The starting design is a 126-residue nanobody set against a plasmid stabilization protein from Candidatus Kaiserbacteria.

Target sequence: MKLRLIPQATQDLHDIRAYLVPHSSSGAEHVRLAIESTIDLLALFPGIARNTDIEDVRVILVTSYPYLVYHRLTKKEVVVIHVRHSSRDFPTSSELERQ

Starting nanobody: QVQLQESGGGLVQAGGSLRLSCAASERISSLYAVGWFRQGPGKEREFAAAINLSKDKTYYADSVKGRFTISRDNDKNTVYLQMNSLKPDDTAVYYCAARSEDDSIVNFGEEYLDYWGQGTQVTVSS

All structures and binding effects described here come from computation, and none has been measured at the bench.

The nanobody sits over a hydrophobic, largely helical patch formed by target Leu41, Leu44, Phe45, Pro46 and Ile48. It covers this patch with Tyr32 and Ala33 from its first binding loop (CDR1), Ala50, Asn52 and Tyr59 from CDR2, Arg99 and Tyr112 from CDR3, and the framework residues Phe37 and Phe47. Binder Lys57 adds a salt bridge to target Asp40, and binder Asp62 hydrogen-bonds to target Ser64. Each new design is made from the running best, initially this one, and compared with it.

Design 1 combines A50F, Y59L, R99L and D103G, and is inferior by the score. It yields no reliable pose, so only the old contacts offer clues. Ala50 lay against target Phe45, Tyr59 covered target Asp40, Leu41 and Leu44, and Arg99 hydrogen-bonded to the Leu44 backbone, which a leucine side chain cannot do. Binder Asp103 had no stable partner. Disturbing several central contacts at once is a plausible cause.

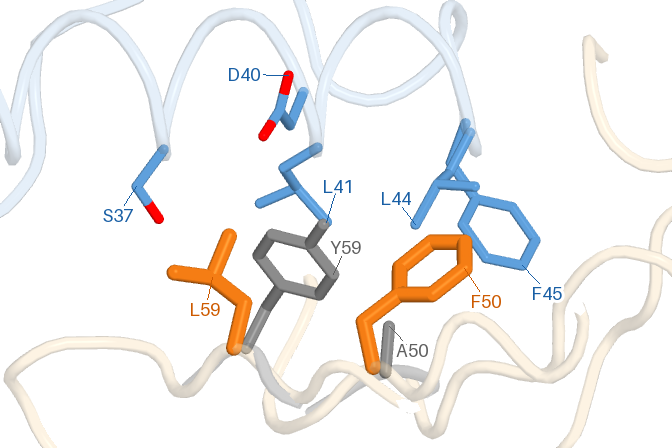
Y59L and A50F are laid onto the earlier pose near target Asp40, Leu41, Leu44 and Phe45, with old side chains gray, new ones orange and target residues blue. The close-ups each come from a single predicted structure, whose polar contacts are dashed; some don't hold up in repeat predictions, and the text doesn't count them.

Design 2 makes the single CDR3 mutation D114V, and the modelled interface improves greatly. Both aspartate and valine only graze target Phe45, while binder Tyr59 gains a contact with target Ser37. These small differences hardly explain so large an effect, although removing a charge beside a hydrophobic patch may help. D114V is carried forward in the new running best.

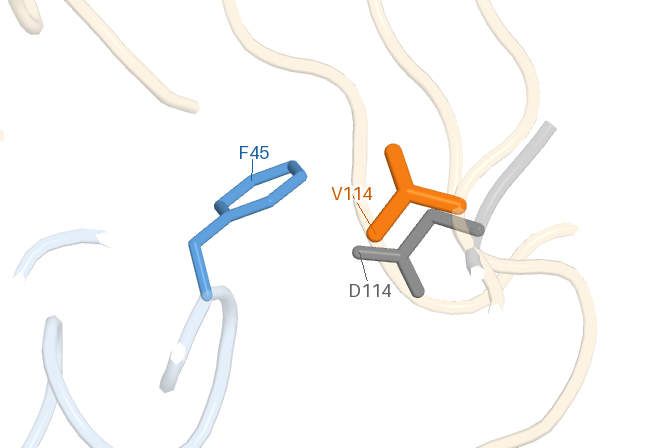
D114V is shown beside target Phe45.

Design 3 pairs Y32L with A97D and leaves predicted binding about the same. Leucine rests on target Leu44 as the tyrosine did, and binder position 97 stays at the fringe of target Phe45. The pose shifts: binder Ile105 and Phe108 reach target Leu73 and Pro46, respectively, while binder Tyr112 leaves Pro46 and binder Arg99 loses a hydrogen bond to the backbone of target Ala43. Gains and losses appear to cancel, and neither mutation is kept.

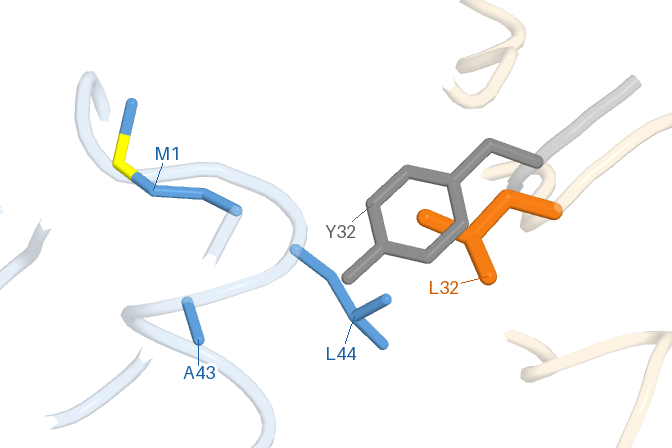
Y32L is shown with target Met1, Ala43 and Leu44.

With V34I and A97L in design 4, the modelled interface deteriorates sharply. Both positions make only glancing contact with target Phe45, before and after, and binder Phe108 even gains packing on target Leu73. The contacts do not account for the loss, and the pair is discarded.

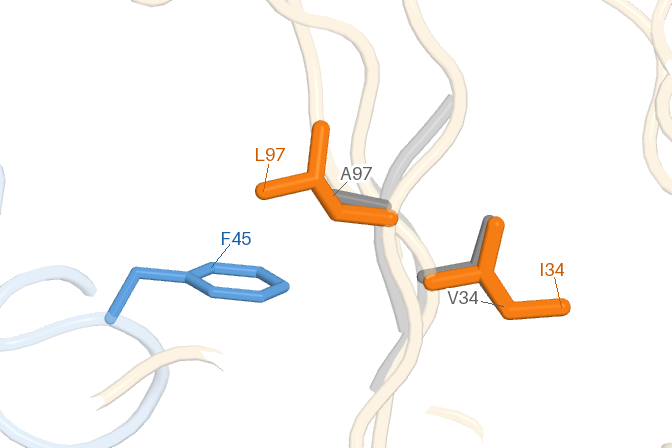
A97L and V34I are shown near target Phe45.

Design 5 introduces G35R, A97L, R99K and Y112Q, which together are predicted to weaken binding greatly. The complex cannot be modelled with confidence. Previously, Arg99 hydrogen-bonded to the backbone of target Ala43 and Leu44, and Tyr112 lay against target Met1 and Pro46. Lysine lacks arginine's broad hydrogen-bonding group, glutamine lacks a ring, and an arginine replacing Gly35 may crowd target Phe45. Any of these could contribute.

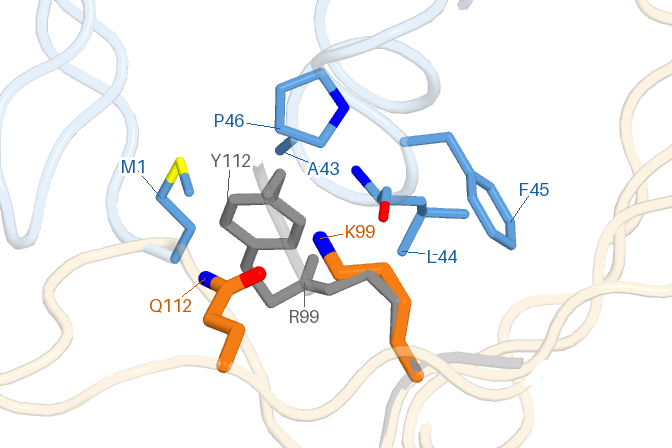
Y112Q and R99K are overlaid on the earlier pose with target Met1, Ala43, Leu44, Phe45 and Pro46.

Design 6, carrying A97I and I105W, is far inferior by the score. Ile97 now packs against target Phe45, but Trp105 only brushes target Lys75, where isoleucine had rested. The bulky indole may fit poorly, or the branched side chain at 97 may be awkward. An added hydrophobic contact evidently does not guarantee a better design.

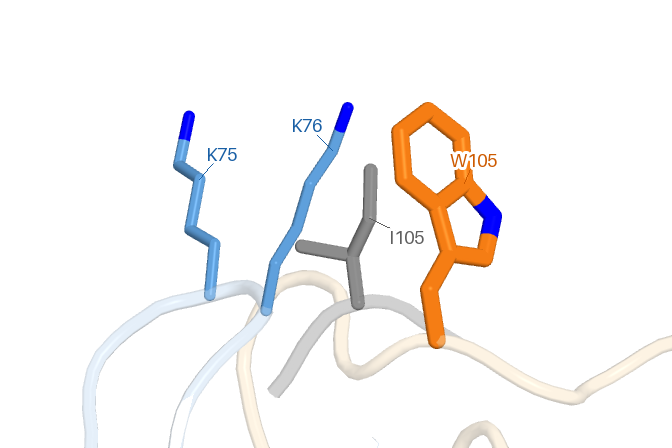
I105W is shown beside target Lys75 and Lys76.

Design 7 makes G35N and R99N, and the modelled interface deteriorates severely. No dependable pose emerges. Asparagine is probably too short to copy Arg99, which lay along target Phe45 while reaching the backbone of target Ala43 and Leu44. Adding a side chain at binder position 35, close to Phe45, may also carry a cost.

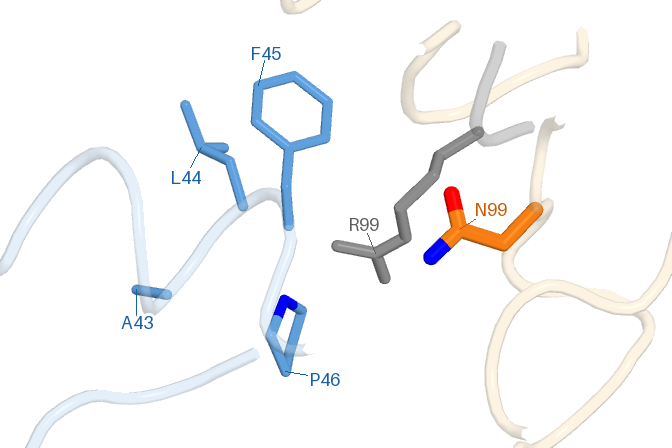
R99N is shown with target Ala43, Leu44, Phe45 and Pro46.

Design 8 joins V106L to the reversal V114D and is predicted to weaken binding substantially. Its placement on the target is uncertain. Val106 had only skimmed target Thr74 and Lys75, as Val114 had target Phe45. Since D114V alone brought a large gain, the returning aspartate is the likelier cause. Design 2 remains the running best.

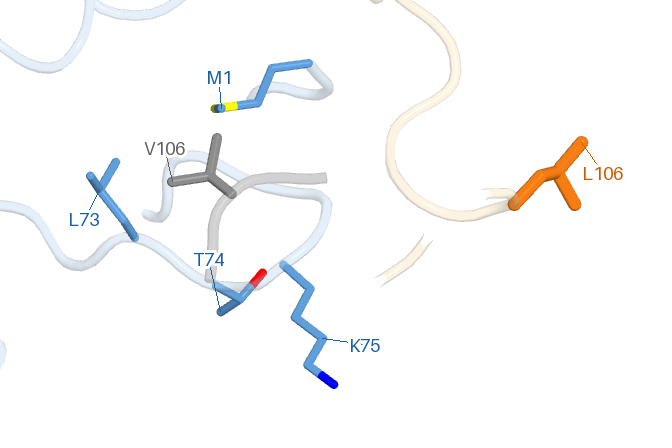
V106L is laid onto the earlier pose near target Leu73, Thr74 and Lys75.

In design 9, S100R and S104D place new charges in CDR3, and the modelled interface improves. Ser104 scarcely reached target Lys75, whereas Asp104 packs against it and forms a salt bridge with target Lys76. An acidic side chain is a natural partner for this lysine-bearing loop. Arg100 only grazes target Lys2, but binder Glu101 gains a backbone hydrogen bond to that lysine, and binder Ile105 meets target Pro46. These gains apparently outweigh the closeness of binder Arg99 to the like charge of Lys2. Both mutations are carried forward.

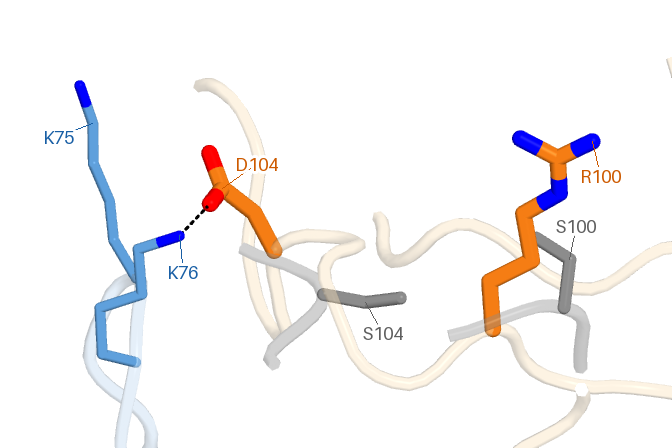
S104D and S100R are shown with target Lys75 and Lys76.

Design 10 adds Y32E, V34I, I105L and V106L, a set predicted to strengthen binding. Tyr32 packed against target Lys2 and Leu44; glutamate keeps the Leu44 contact and makes a salt bridge with the lysine. Leu106 extends the valine's contact with target Leu73 to Thr74 and Lys75, and its backbone hydrogen-bonds to that of Lys75. Leu105 gives up target Pro46 but keeps the isoleucine's other contacts, while Ile34 remains marginal. The salt bridge and the closer fit along the target loop are plausible contributors, though neither is isolated. All four mutations enter the running best.

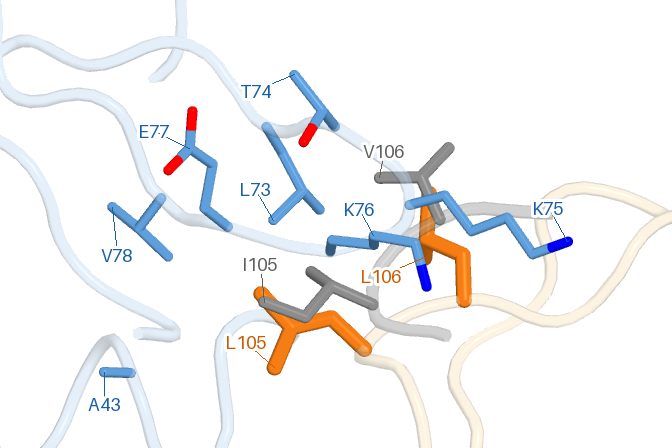
I105L and V106L are shown against the target segment from Leu73 to Val78.

Design 11 makes L105A alone and is far inferior by the score. The leucine packed among target Lys2, Leu73, Lys76 and Glu77, with a main-chain hydrogen bond to target Lys75. Alanine holds none of these. Binder Glu32 and Asp103 also lose their bonds to Lys2, which suggests that a sizeable aliphatic side chain at 105 secures this whole side of the interface. Leucine stays.

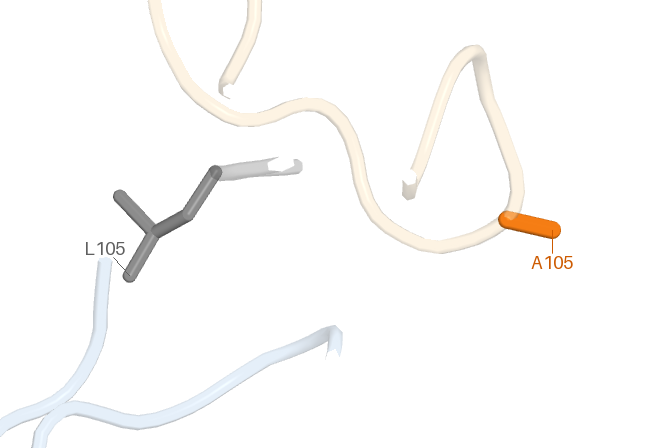
L105A is shown with the old binder laid onto the new pose and no target residue close enough to draw.

Design 12 carries R100N, and the modelled interface is essentially unchanged. Asparagine, like arginine, makes only passing contact with target Lys2. The positive charge thus seems dispensable, hinting that S104D mattered more in design 9. The running best retains Arg100.

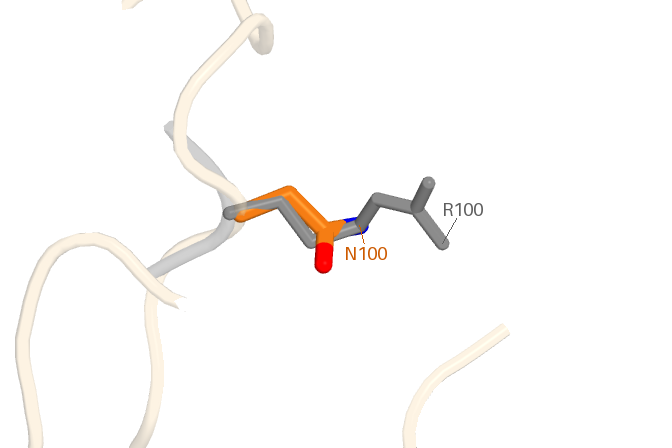
R100N is shown with no target residue within drawing range.

Design 13 combines E32N, R99M, L106S and F108M, and is predicted to weaken binding greatly. Asn32 and Ser106 lose steady contact with the target, and Met108 only brushes target Lys75, where phenylalanine had packed. Met99 still lies against target Leu44 and Phe45 but cannot supply arginine's hydrogen bond. The pose shifts, and the salt bridge from binder Asp104 to target Lys76 breaks. Any relief from removing a positive charge near target Lys2 seems to be overwhelmed.

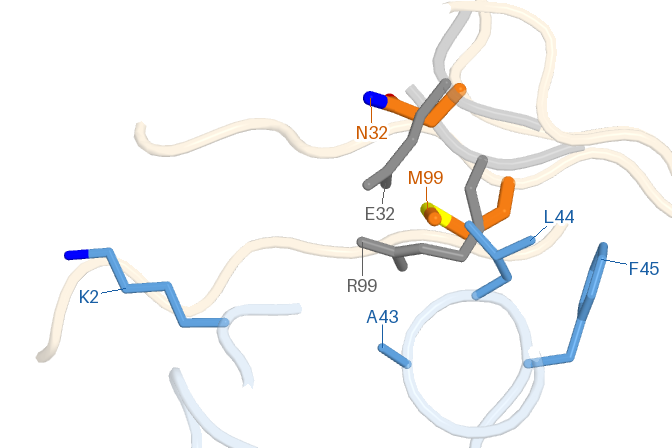
R99M and E32N are shown with target Lys2, Ala43, Leu44 and Phe45.

When design 14 alters CDR2 with A50F and Y59V, the modelled interface deteriorates sharply. Phe50 gives up the alanine's contact with target Phe45 and takes over target Asp40, Leu41 and Leu44, formerly covered by Tyr59. Val59 reaches only target Ser37. Binder Asn52, Asp62 and Lys65 lose contacts with target Leu44, Thr63 and Ser64, respectively. A ring at position 50 apparently cannot stand in for one at 59, perhaps because it displaces its neighbours.

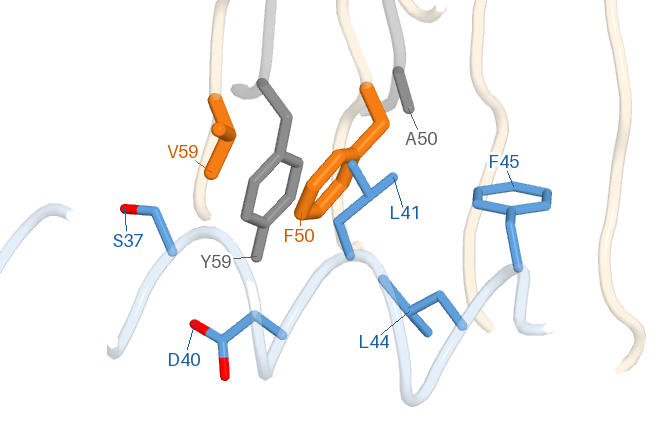
A50F and Y59V are shown with target Ser37, Asp40, Leu41, Leu44 and Phe45.

Design 15, with E32L, L105P, L106V and F108Y, is inferior by the score. Leu32 keeps the contact with target Leu44 but has no charge to pair with target Lys2. Pro105 merely grazes target Lys75, and proline has no backbone NH to donate a hydrogen bond. Val106 and Tyr108 find no lasting partners, and binder Asp104 loses its salt bridge. This stretch of CDR3 appears to come away from the target loop.

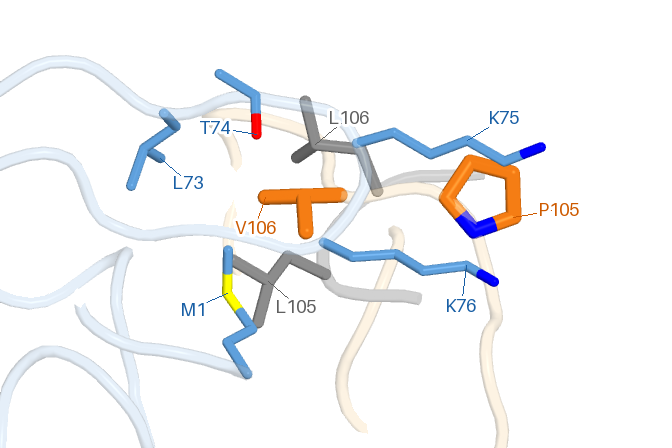
L105P and L106V are shown near target Leu73, Thr74, Lys75 and Lys76, with the old binder laid onto the new pose.

The single mutation in design 16, D103V, is predicted to weaken binding severely. Asp103 made a backbone hydrogen bond with target Lys2, whereas valine makes no stable contact. Binder Glu32 and Leu105 lose their hold on that lysine as well. One possible reason is that the branched, nonpolar valine favors a different loop shape. Aspartate is retained.

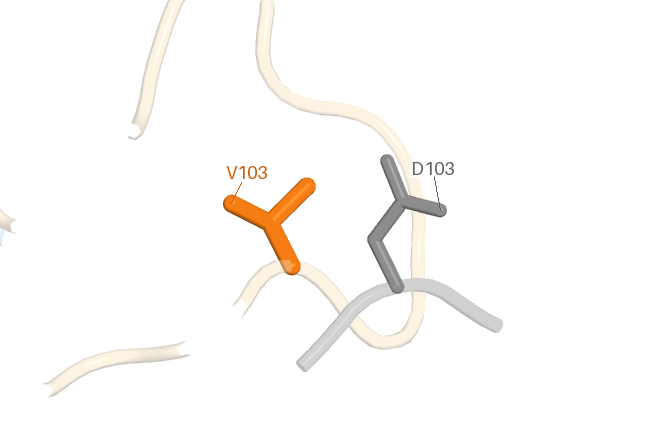
D103V is shown with no target residue near enough to appear.

Design 17 pairs N52L with Y59I and is far inferior by the score. Leu52 touches target Asp40 as well as Leu44, while Ile59 loses both and keeps only target Ser37 and Leu41. New contacts appear, including a salt bridge from binder Lys55 to Asp40, but binder Ala50 leaves target Phe45 and binder Leu105 leaves target Leu73. The additions do not seem to compensate for the lost hydrophobic packing.

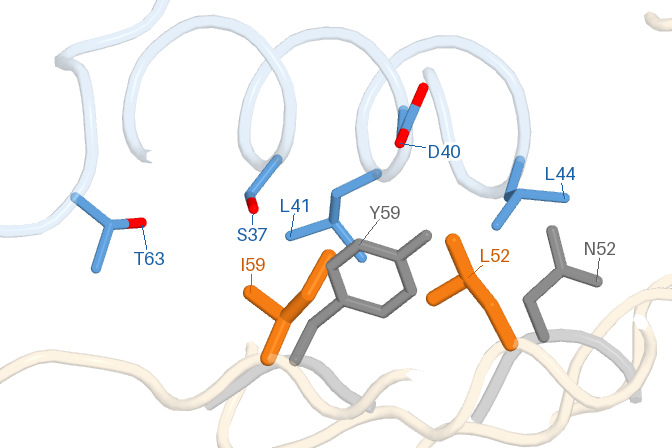
Y59I and N52L are shown with target Ser37, Asp40, Leu41, Leu44 and Thr63.

With R100K in design 18, predicted binding stays about level. Lysine preserves the charge and the same faint contact with target Lys2, consistent with a position that contributes little directly. The running best is unchanged.

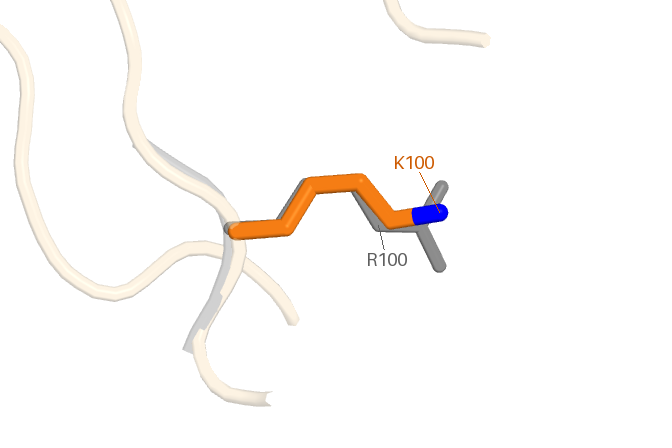
R100K is shown without target residues, none being close enough to draw.

Design 19 makes A50G and Y112W, and the modelled interface deteriorates. Glycine removes the methyl group that touched target Phe45. Tyr112 lay against target Pro46, Gly47 and Leu73 and hydrogen-bonded to target Arg58; tryptophan instead settles on target Phe45, Gly47 and Ile48, without that bond. Binder Asp103 and Leu106 also lose their backbone hydrogen bonds to the target. Either mutation could be responsible, and neither is kept.

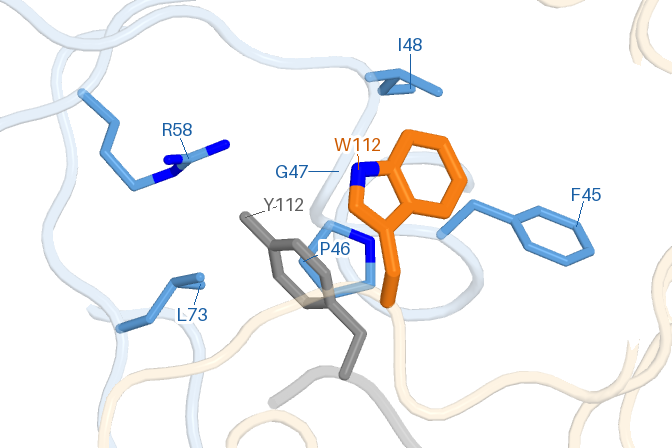
Y112W is shown with target Phe45, Pro46, Gly47, Ile48, Arg58 and Leu73.

The best overall is design 10, which differs from the start by Y32E, V34I, S100R, S104D, I105L, V106L and D114V. It is far superior to the starting nanobody by the score, and its interface is predicted with confidence.

Final nanobody: QVQLQESGGGLVQAGGSLRLSCAASERISSLEAIGWFRQGPGKEREFAAAINLSKDKTYYADSVKGRFTISRDNDKNTVYLQMNSLKPDDTAVYYCAARREDDDLLNFGEEYLVYWGQGTQVTVSS

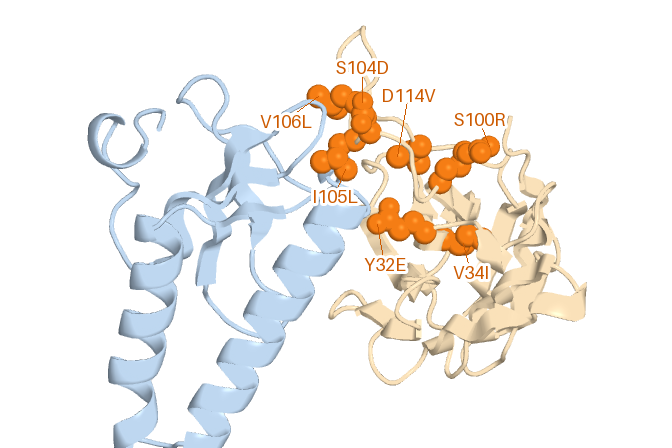
The whole final complex is shown with the target pale blue, the binder pale orange and the side chains that differ from the start as orange spheres.

The predictions favor a binder that covers the hydrophobic patch around target Leu44 and Phe45 while also holding target Lys2 and the segment from Leu73 to Glu77. Over the patch, the preferred binder has aromatic side chains at Phe37, Phe47, Tyr59 and Tyr112, small ones at Ala33 and Ala50, and Arg99 to combine packing with a hydrogen bond to the target backbone. Valine in place of aspartate at 114 is the clearest single gain.

Beside the patch, the predictions favor acidic binder residues facing the target's lysines: Glu32 for target Lys2 and Asp104 for target Lys76. Binder Leu105 and Leu106 supply aliphatic packing and backbone hydrogen bonds to target Lys75. Single mutations mark Asp103 and Leu105 as especially important, whereas position 100 accepts arginine, lysine or asparagine.

The clearest things to avoid in the binder are alanine at 105, valine at 103 and aspartate at 114. Designs also fare worse when they replace Ala50, Tyr59, Arg99 or Tyr112, add a side chain at Gly35, or put leucine or isoleucine at 97, although those predictions all rest on mutations made in combination.